Designing a nanobody against a NifU domain protein

This site poses a problem of mixed chemistry. Its helices are rich in alanine and leucine, which offer little to hydrogen-bond with, yet charged side chains stand among them, and an adjoining loop exposes backbone. A binder has to cover the nonpolar surface without leaving polar groups buried and unpaired.

The target is a nitrogen-fixing NifU domain protein from Ectothiorhodospiraceae, possibly a single domain of it, and the binder is a nanobody (VHH), numbered sequentially along its chain. All structures and changes in binding are computed predictions that no measurement has confirmed.

Target sequence: MDDLYRDIILDHYRHPRRFGPVEHFPLRGEARNALCGDELQLGLALSGDRVSAMGFHGRGCAVCMAAASLCCERLPGTSAARLALWPAQLDAALKRNDDGLLPAPLEPLTLLRAYPARHRCVLLMAEALAEALAGRVHPDALAQ

Starting nanobody: EVQLVESGGGLVQAGGSLRLSCVASGIIKIPEKGAWYRQPPGNERDWVATINTHAKLTADSVKGRFTVSRDNAKNTLYLQMNSLEPEDTATYYCWDIKKFIWGQGTLVTVSS

Modelled complex:
Amino acid sequence: MDDLYRDIILDHYRHPRRFGPVEHFPLRGEARNALCGDELQLGLALSGDRVSAMGFHGRGCAVCMAAASLCCERLPGTSAARLALWPAQLDAALKRNDDGLLPAPLEPLTLLRAYPARHRCVLLMAEALAEALAGRVHPDALAQ
Amino acid sequence: EVQLVESGGGLVQAGGSLRLSCVASGIIKIPEKGAWYRQPPGNERDWVATINTHAKLTADSVKGRFTVSRDNAKNTLYLQMNSLEPEDTATYYCWDIKKFIWGQGTLVTVSS
Repeated sequence: MDDLYRDIILDHYRHPRRFGPVEHFPLRGEARNALCGDELQLGLALSGDRVSAMGFHGRGCAVCMAAASLCCERLPGTSAARLALWPAQLDAALKRNDDGLLPAPLEPLTLLRAYPARHRCVLLMAEALAEALAGRVHPDALAQ
Repeated sequence: EVQLVESGGGLVQAGGSLRLSCVASGIIKIPEKGAWYRQPPGNERDWVATINTHAKLTADSVKGRFTVSRDNAKNTLYLQMNSLEPEDTATYYCWDIKKFIWGQGTLVTVSS
């Protein structure tokens, strides 16, 4: 289990999925960790009530970048309403004192629950996602 | 610990108005990034409106009828709801985007 999760995290850090400019996405969010300088910019698009595409840009530690890569690869197809609740669910799961898994798509990061210093890295993606889902952009952003 | 408390819900006739309030408990400030969501009976939670320091965004389904606003002196986030329709019936939730805190909700029922 731990070796598999480490391999997945390392793979997503070394080969980030959906990494690139996000200004063309209709919905956008961002988050920053002022203590370590990590920055994350997230873009997403909806088709009906479901996430149709995601991408991210930024810089940060391996955990931050792997979390963003996992989310952008695995969350398309999920309902936007369900994802509006997900950041609070992730935050609660990080705070639990048990051996349970983190909620998908961040299950591979479960081994980091025991390292509170890394929890902010995991939650940067959650903050950016919550911001992106809590707003709509004007249709002219879709033309780009 | 921060809690968000919504109030102002109730029963109203179609065409009527309500103003919802969201207050942070204790000495904690109302969130800089705040939002309103609603959950109609038997349905998923839907985004309604968002306010931050520089912008207000409103869902198309309520644009022109609902207005989000903020009173920093009263530490309160508001949702003004005008021209209410039966499909606006839902539990309305205040949301702190950065802290991932939901309020407990306030029920709005719009009768025809």

Each design is made from the incumbent, the best design so far, and compared with it. Edits are always to the binder.

W95D, in CDR3, brings a large predicted loss. The tryptophan rests against target A88, whereas the aspartate variant cannot be placed on the target with confidence. Trading a broad ring for a small charge probably leaves this nonpolar patch of helix uncovered.

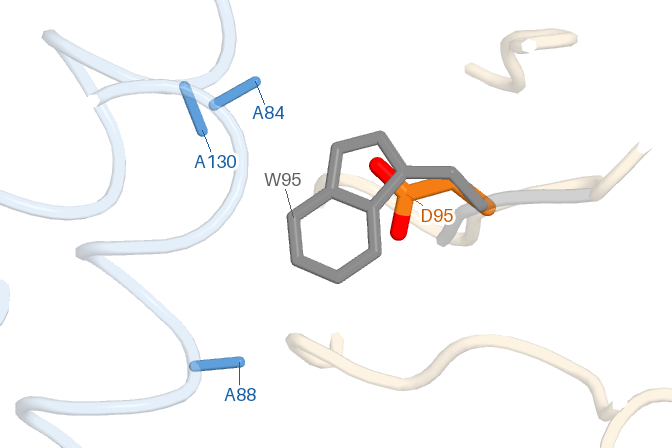
W95D, overlaid on the incumbent's pose, near target A84, A88 and A130, with the old side chain gray, the new one orange and target residues blue. The close-ups each come from a single predicted structure, whose polar contacts are dashed; only those that persist from model to model count as bonds in the text.

With K33H, in CDR1, predicted affinity decreases sharply. The lysine forms salt bridges with target E127 and E131, and the variant has no reliable pose. Histidine is shorter and mostly neutral, so it is presumably a poor substitute between these carboxylates.

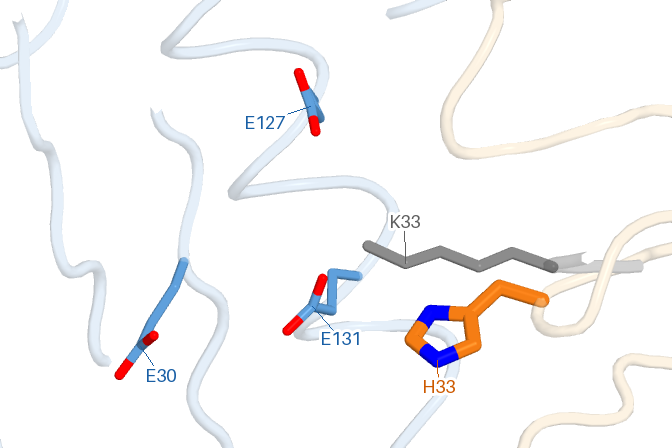
K33H with target E30, E127 and E131.

K98R, in CDR3, is predicted to be harmless but no real help, and the incumbent stays. The lysine lies against target E127. Arginine keeps that contact and adds a salt bridge to it, but also comes close to the positive target R120. Attraction and repulsion may roughly cancel.

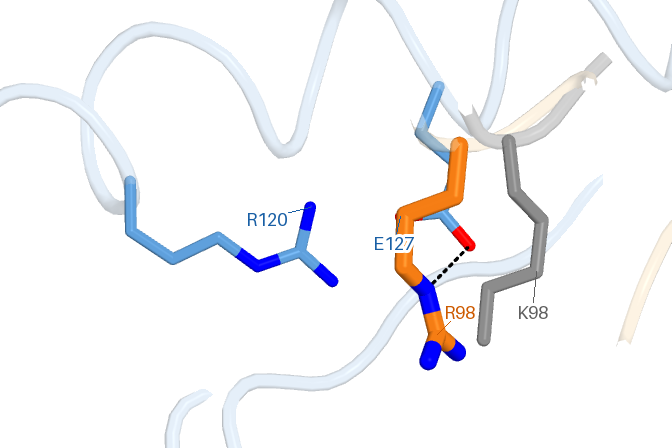
K98R with target R120 and E127.

T50E, in CDR2, is expected to reduce affinity greatly. The threonine hydrogen-bonds to the backbone of target A134, and with glutamate no dependable complex emerges. A carboxylate cannot donate a hydrogen bond as a hydroxyl can, and the longer side chain may not fit.

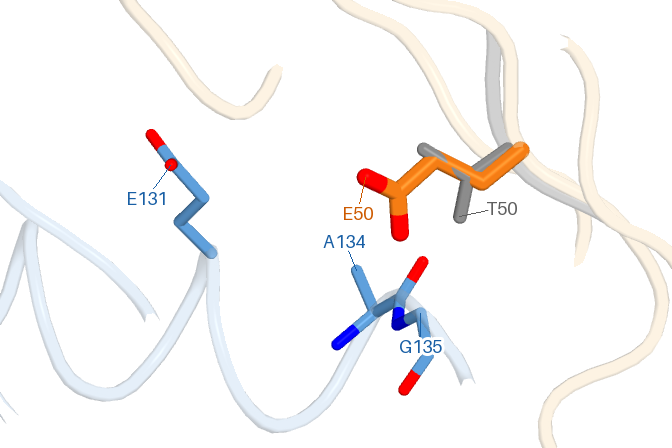
T50E, overlaid on the incumbent's pose, near target E131, A134 and G135.

The K98H design is predicted to bind more tightly and becomes the incumbent. Like lysine, histidine sits against target E127, but it also forms a hydrogen bond to it. A compact, largely neutral ring may be able to engage this glutamate without bringing positive charge toward target R120.

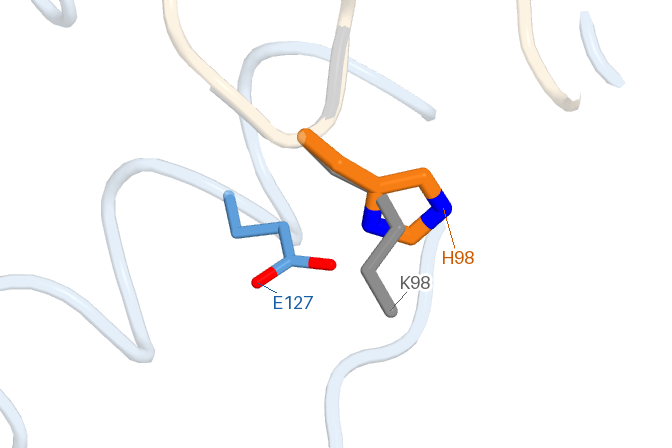
K98H with target E127.

A35V, in CDR1, is predicted to be very harmful. The alanine only grazes target A134, and the valine variant has no trustworthy pose. Such light contact need not mean spare room: a branched side chain could crowd the target or the binder's own neighboring residues.

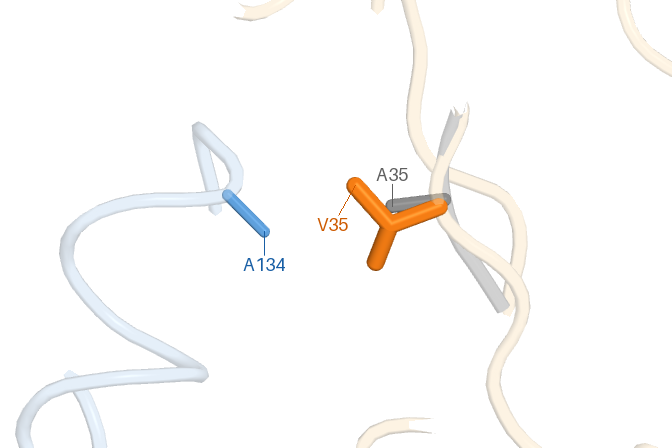
A35V, overlaid on the incumbent's pose, near target A134.

For L57Y, in CDR2, the result is a large predicted loss. The leucine lies along target loop residues G135, R136 and V137, while the placement of the tyrosine variant is uncertain. A rigid ring with a polar tip may suit this spot less well than an aliphatic side chain.

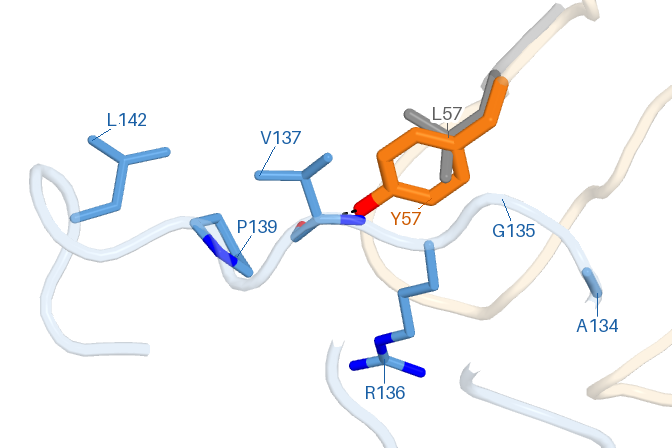
L57Y with target A134, G135, R136, V137, P139 and L142.

T50Q is predicted to bind far more weakly. In the incumbent, the threonine both touches target A134 and hydrogen-bonds to its backbone, and the variant yields no convincing complex. Glutamine is neutral and can donate hydrogen bonds, so charge alone is unlikely to explain the glutamate result. Both replacements are probably too long.

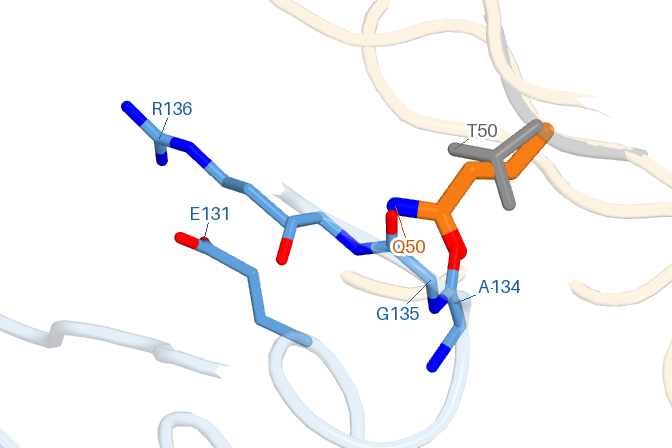
T50Q, overlaid on the incumbent's pose, near target E131, A134, G135 and R136.

Predicted affinity decreases steeply with I97W, in CDR3. The isoleucine fits against target A130 and E131, and no reliable arrangement is found with tryptophan. Both are hydrophobic, which suggests that the indole is too bulky or the wrong shape for this space beside the helix.

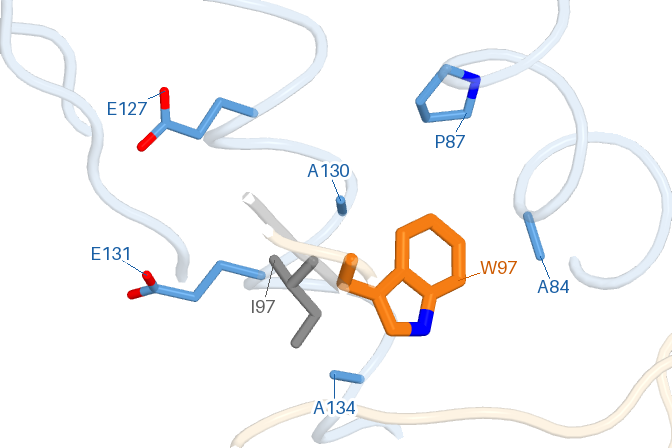
I97W with target A84, P87, E127, A130, E131 and A134.

W95P is expected to reduce affinity substantially. It removes the ring that covers target A88, and the resulting pose is in doubt. Proline carries no charge but, like aspartate, is much smaller than tryptophan, pointing to lost bulk as the shared cause. It may also distort the backbone at the base of CDR3.

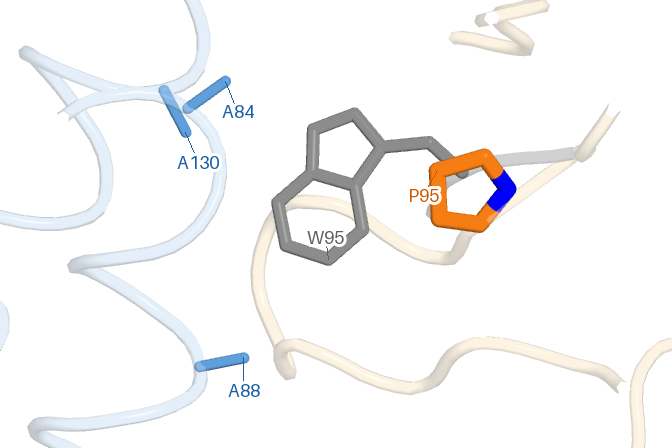
W95P, overlaid on the incumbent's pose, near target A84, A88 and A130.

A55L, in CDR2, gives a large predicted loss. The alanine has no persistent contact with the target, and the leucine variant is not confidently placed, so contacts do not explain the result. The larger side chain might disturb the shape of the loop.

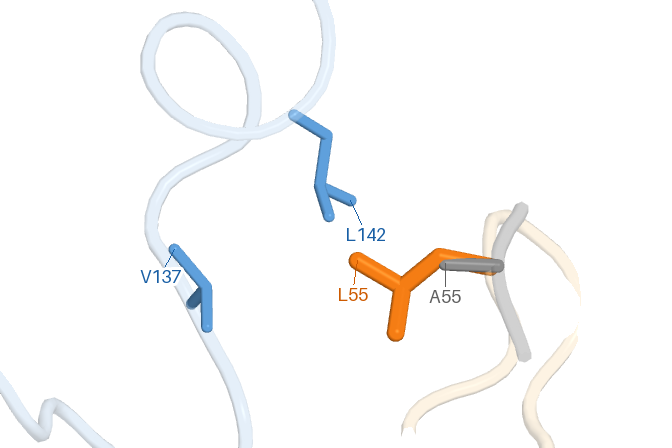
A55L, overlaid on the incumbent's pose, near target V137 and L142.

H98N is predicted to be strongly harmful. The histidine touches and hydrogen-bonds to target E127, whereas asparagine leaves the complex poorly defined. Although its amide can donate a hydrogen bond, it may lack the reach or contact surface that histidine, lysine and arginine provide.

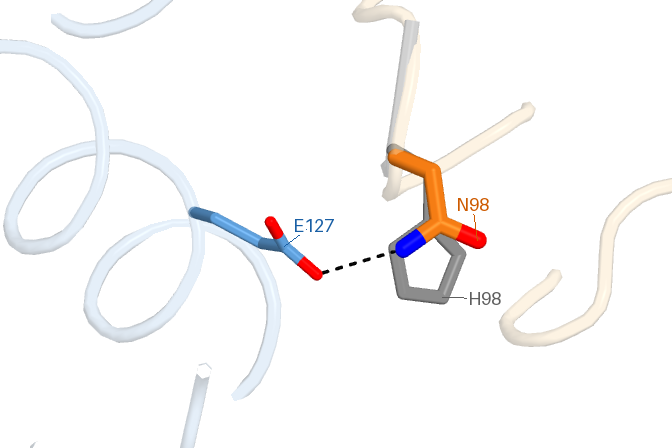
H98N with target E127.

The F100K design, edited in CDR3, is predicted to bind much more weakly. The phenylalanine nestles among target P87, A88, D91, L123, A126 and E127, and the lysine variant has no dependable pose. Despite the acids nearby, much of this surface is nonpolar and probably needs a flat hydrophobic ring.

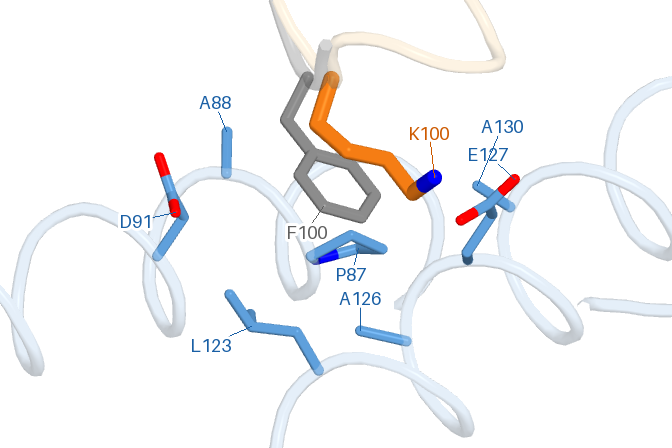
F100K, overlaid on the incumbent's pose, near target P87, A88, D91, L123, A126, E127 and A130.

L57E is expected to reduce affinity by a wide margin. It replaces the leucine that meets target G135, R136 and V137, and no credible pose results. Glutamate could in principle pair with that arginine, but together with the tyrosine result, this suggests that leucine's shape and nonpolar character matter more.

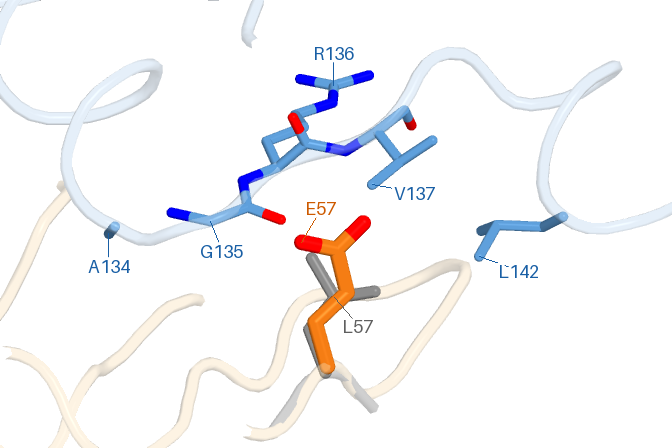
L57E, overlaid on the incumbent's pose, near target A134, G135, R136, V137 and L142.

With F100R, predicted affinity decreases greatly. The phenyl ring that bridges the target helices around A88 and L123 is gone, and the variant's position is uncertain. Arginine has a planar end, but like lysine it would pay heavily to shed water in a largely hydrophobic site.

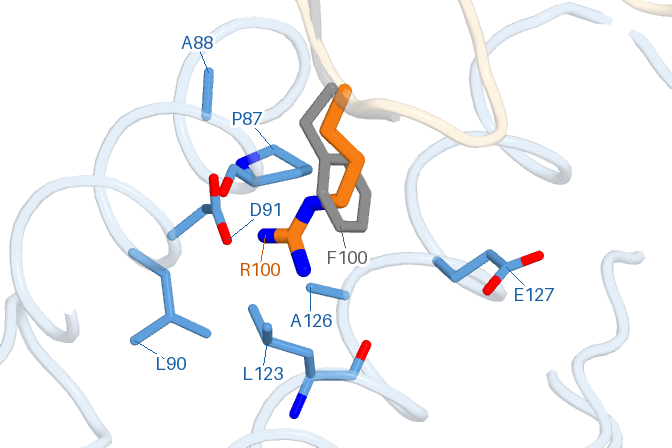
F100R, overlaid on the incumbent's pose, near target P87, A88, L90, D91, L123, A126 and E127.

K33S leads to a large predicted loss. In this incumbent the lysine lies against target E131 and forms a salt bridge with it, while the serine variant settles into no reliable pose. Both serine and histidine give up length and a dependable positive charge, the likely requirements here.

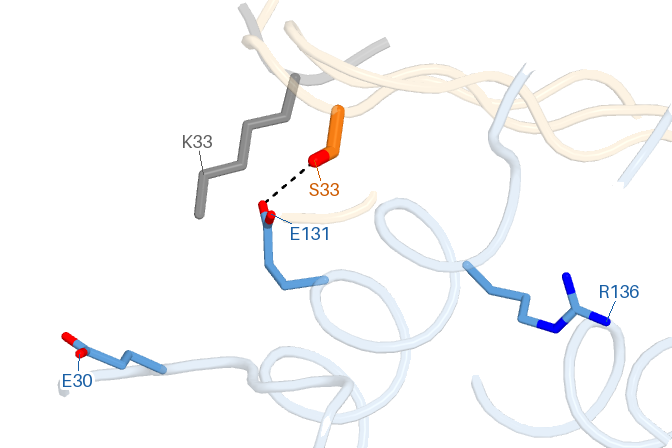
K33S with target E30, E131 and R136.

A55G is predicted to bind far more tightly and becomes the incumbent. Neither alanine nor glycine makes lasting contact with the target, and the changes appear elsewhere in CDR2. Binder N52 gains a hydrogen bond to target E131 and binder H54 gains one to target E30, while binder L57 loses contact with target G135. Glycine allows backbone angles that alanine and leucine disfavor, which may let the loop bring these polar groups into position.

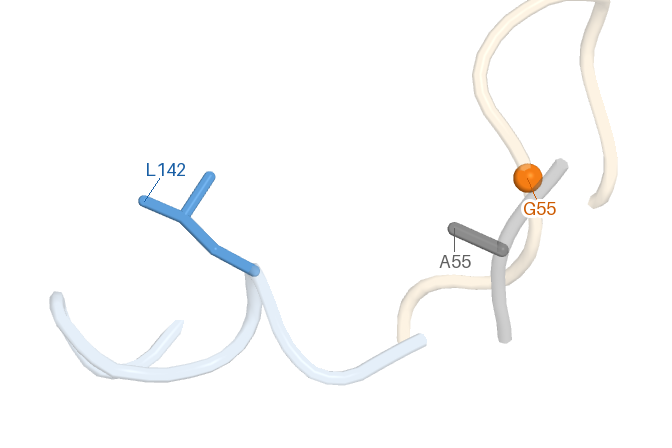
A55G with target L142.

The best design overall is K98H/A55G. It has a confidently modelled interface and is predicted to bind far more tightly than the starting nanobody.

Final nanobody: EVQLVESGGGLVQAGGSLRLSCVASGIIKIPEKGAWYRQPPGNERDWVATINTHGKLTADSVKGRFTVSRDNAKNTLYLQMNSLEPEDTATYYCWDIHKFIWGQGTLVTVSS

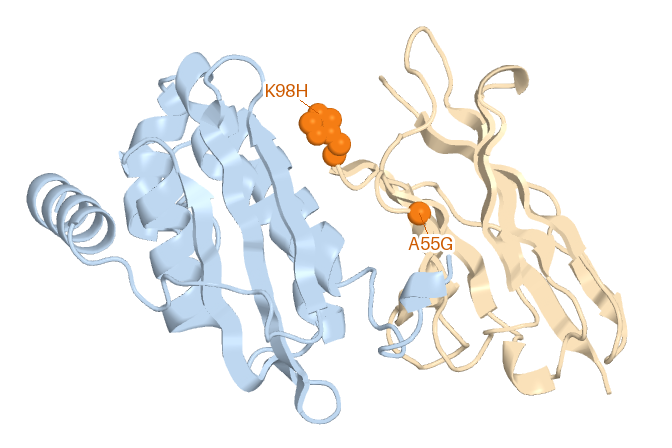
The final complex, with the target pale blue, the binder pale orange and the positions that differ from the start as orange spheres.

Against this target, the predictions favor well-fitted hydrophobic side chains on the helices: binder W95 over target A88 and A130, binder F100 in the patch around target P87, L123 and A126, and the medium-sized binder I97 against target A130 and E131. Binder framework residues Y37, E44, R45 and W102 extend this coverage to target A81, A84 and L85, while binder W47 and D46 engage the target loop, the latter through a salt bridge to R136. These framework positions remain untested.

For the target's glutamates, the predictions favor a long cation at binder position 33, reaching E127 and E131, and histidine at 98, hydrogen-bonding to E127. In CDR2 they favor a short hydroxyl at 50 for the backbone of target A134, leucine at 57, and glycine at 55, which appears to help binder N52 and H54 find their partners. They argue against positive charge at binder position 100, shorter side chains at 33 or 95, asparagine at 98, tyrosine or glutamate at 57, and added bulk at 35, 50, 55 or 97.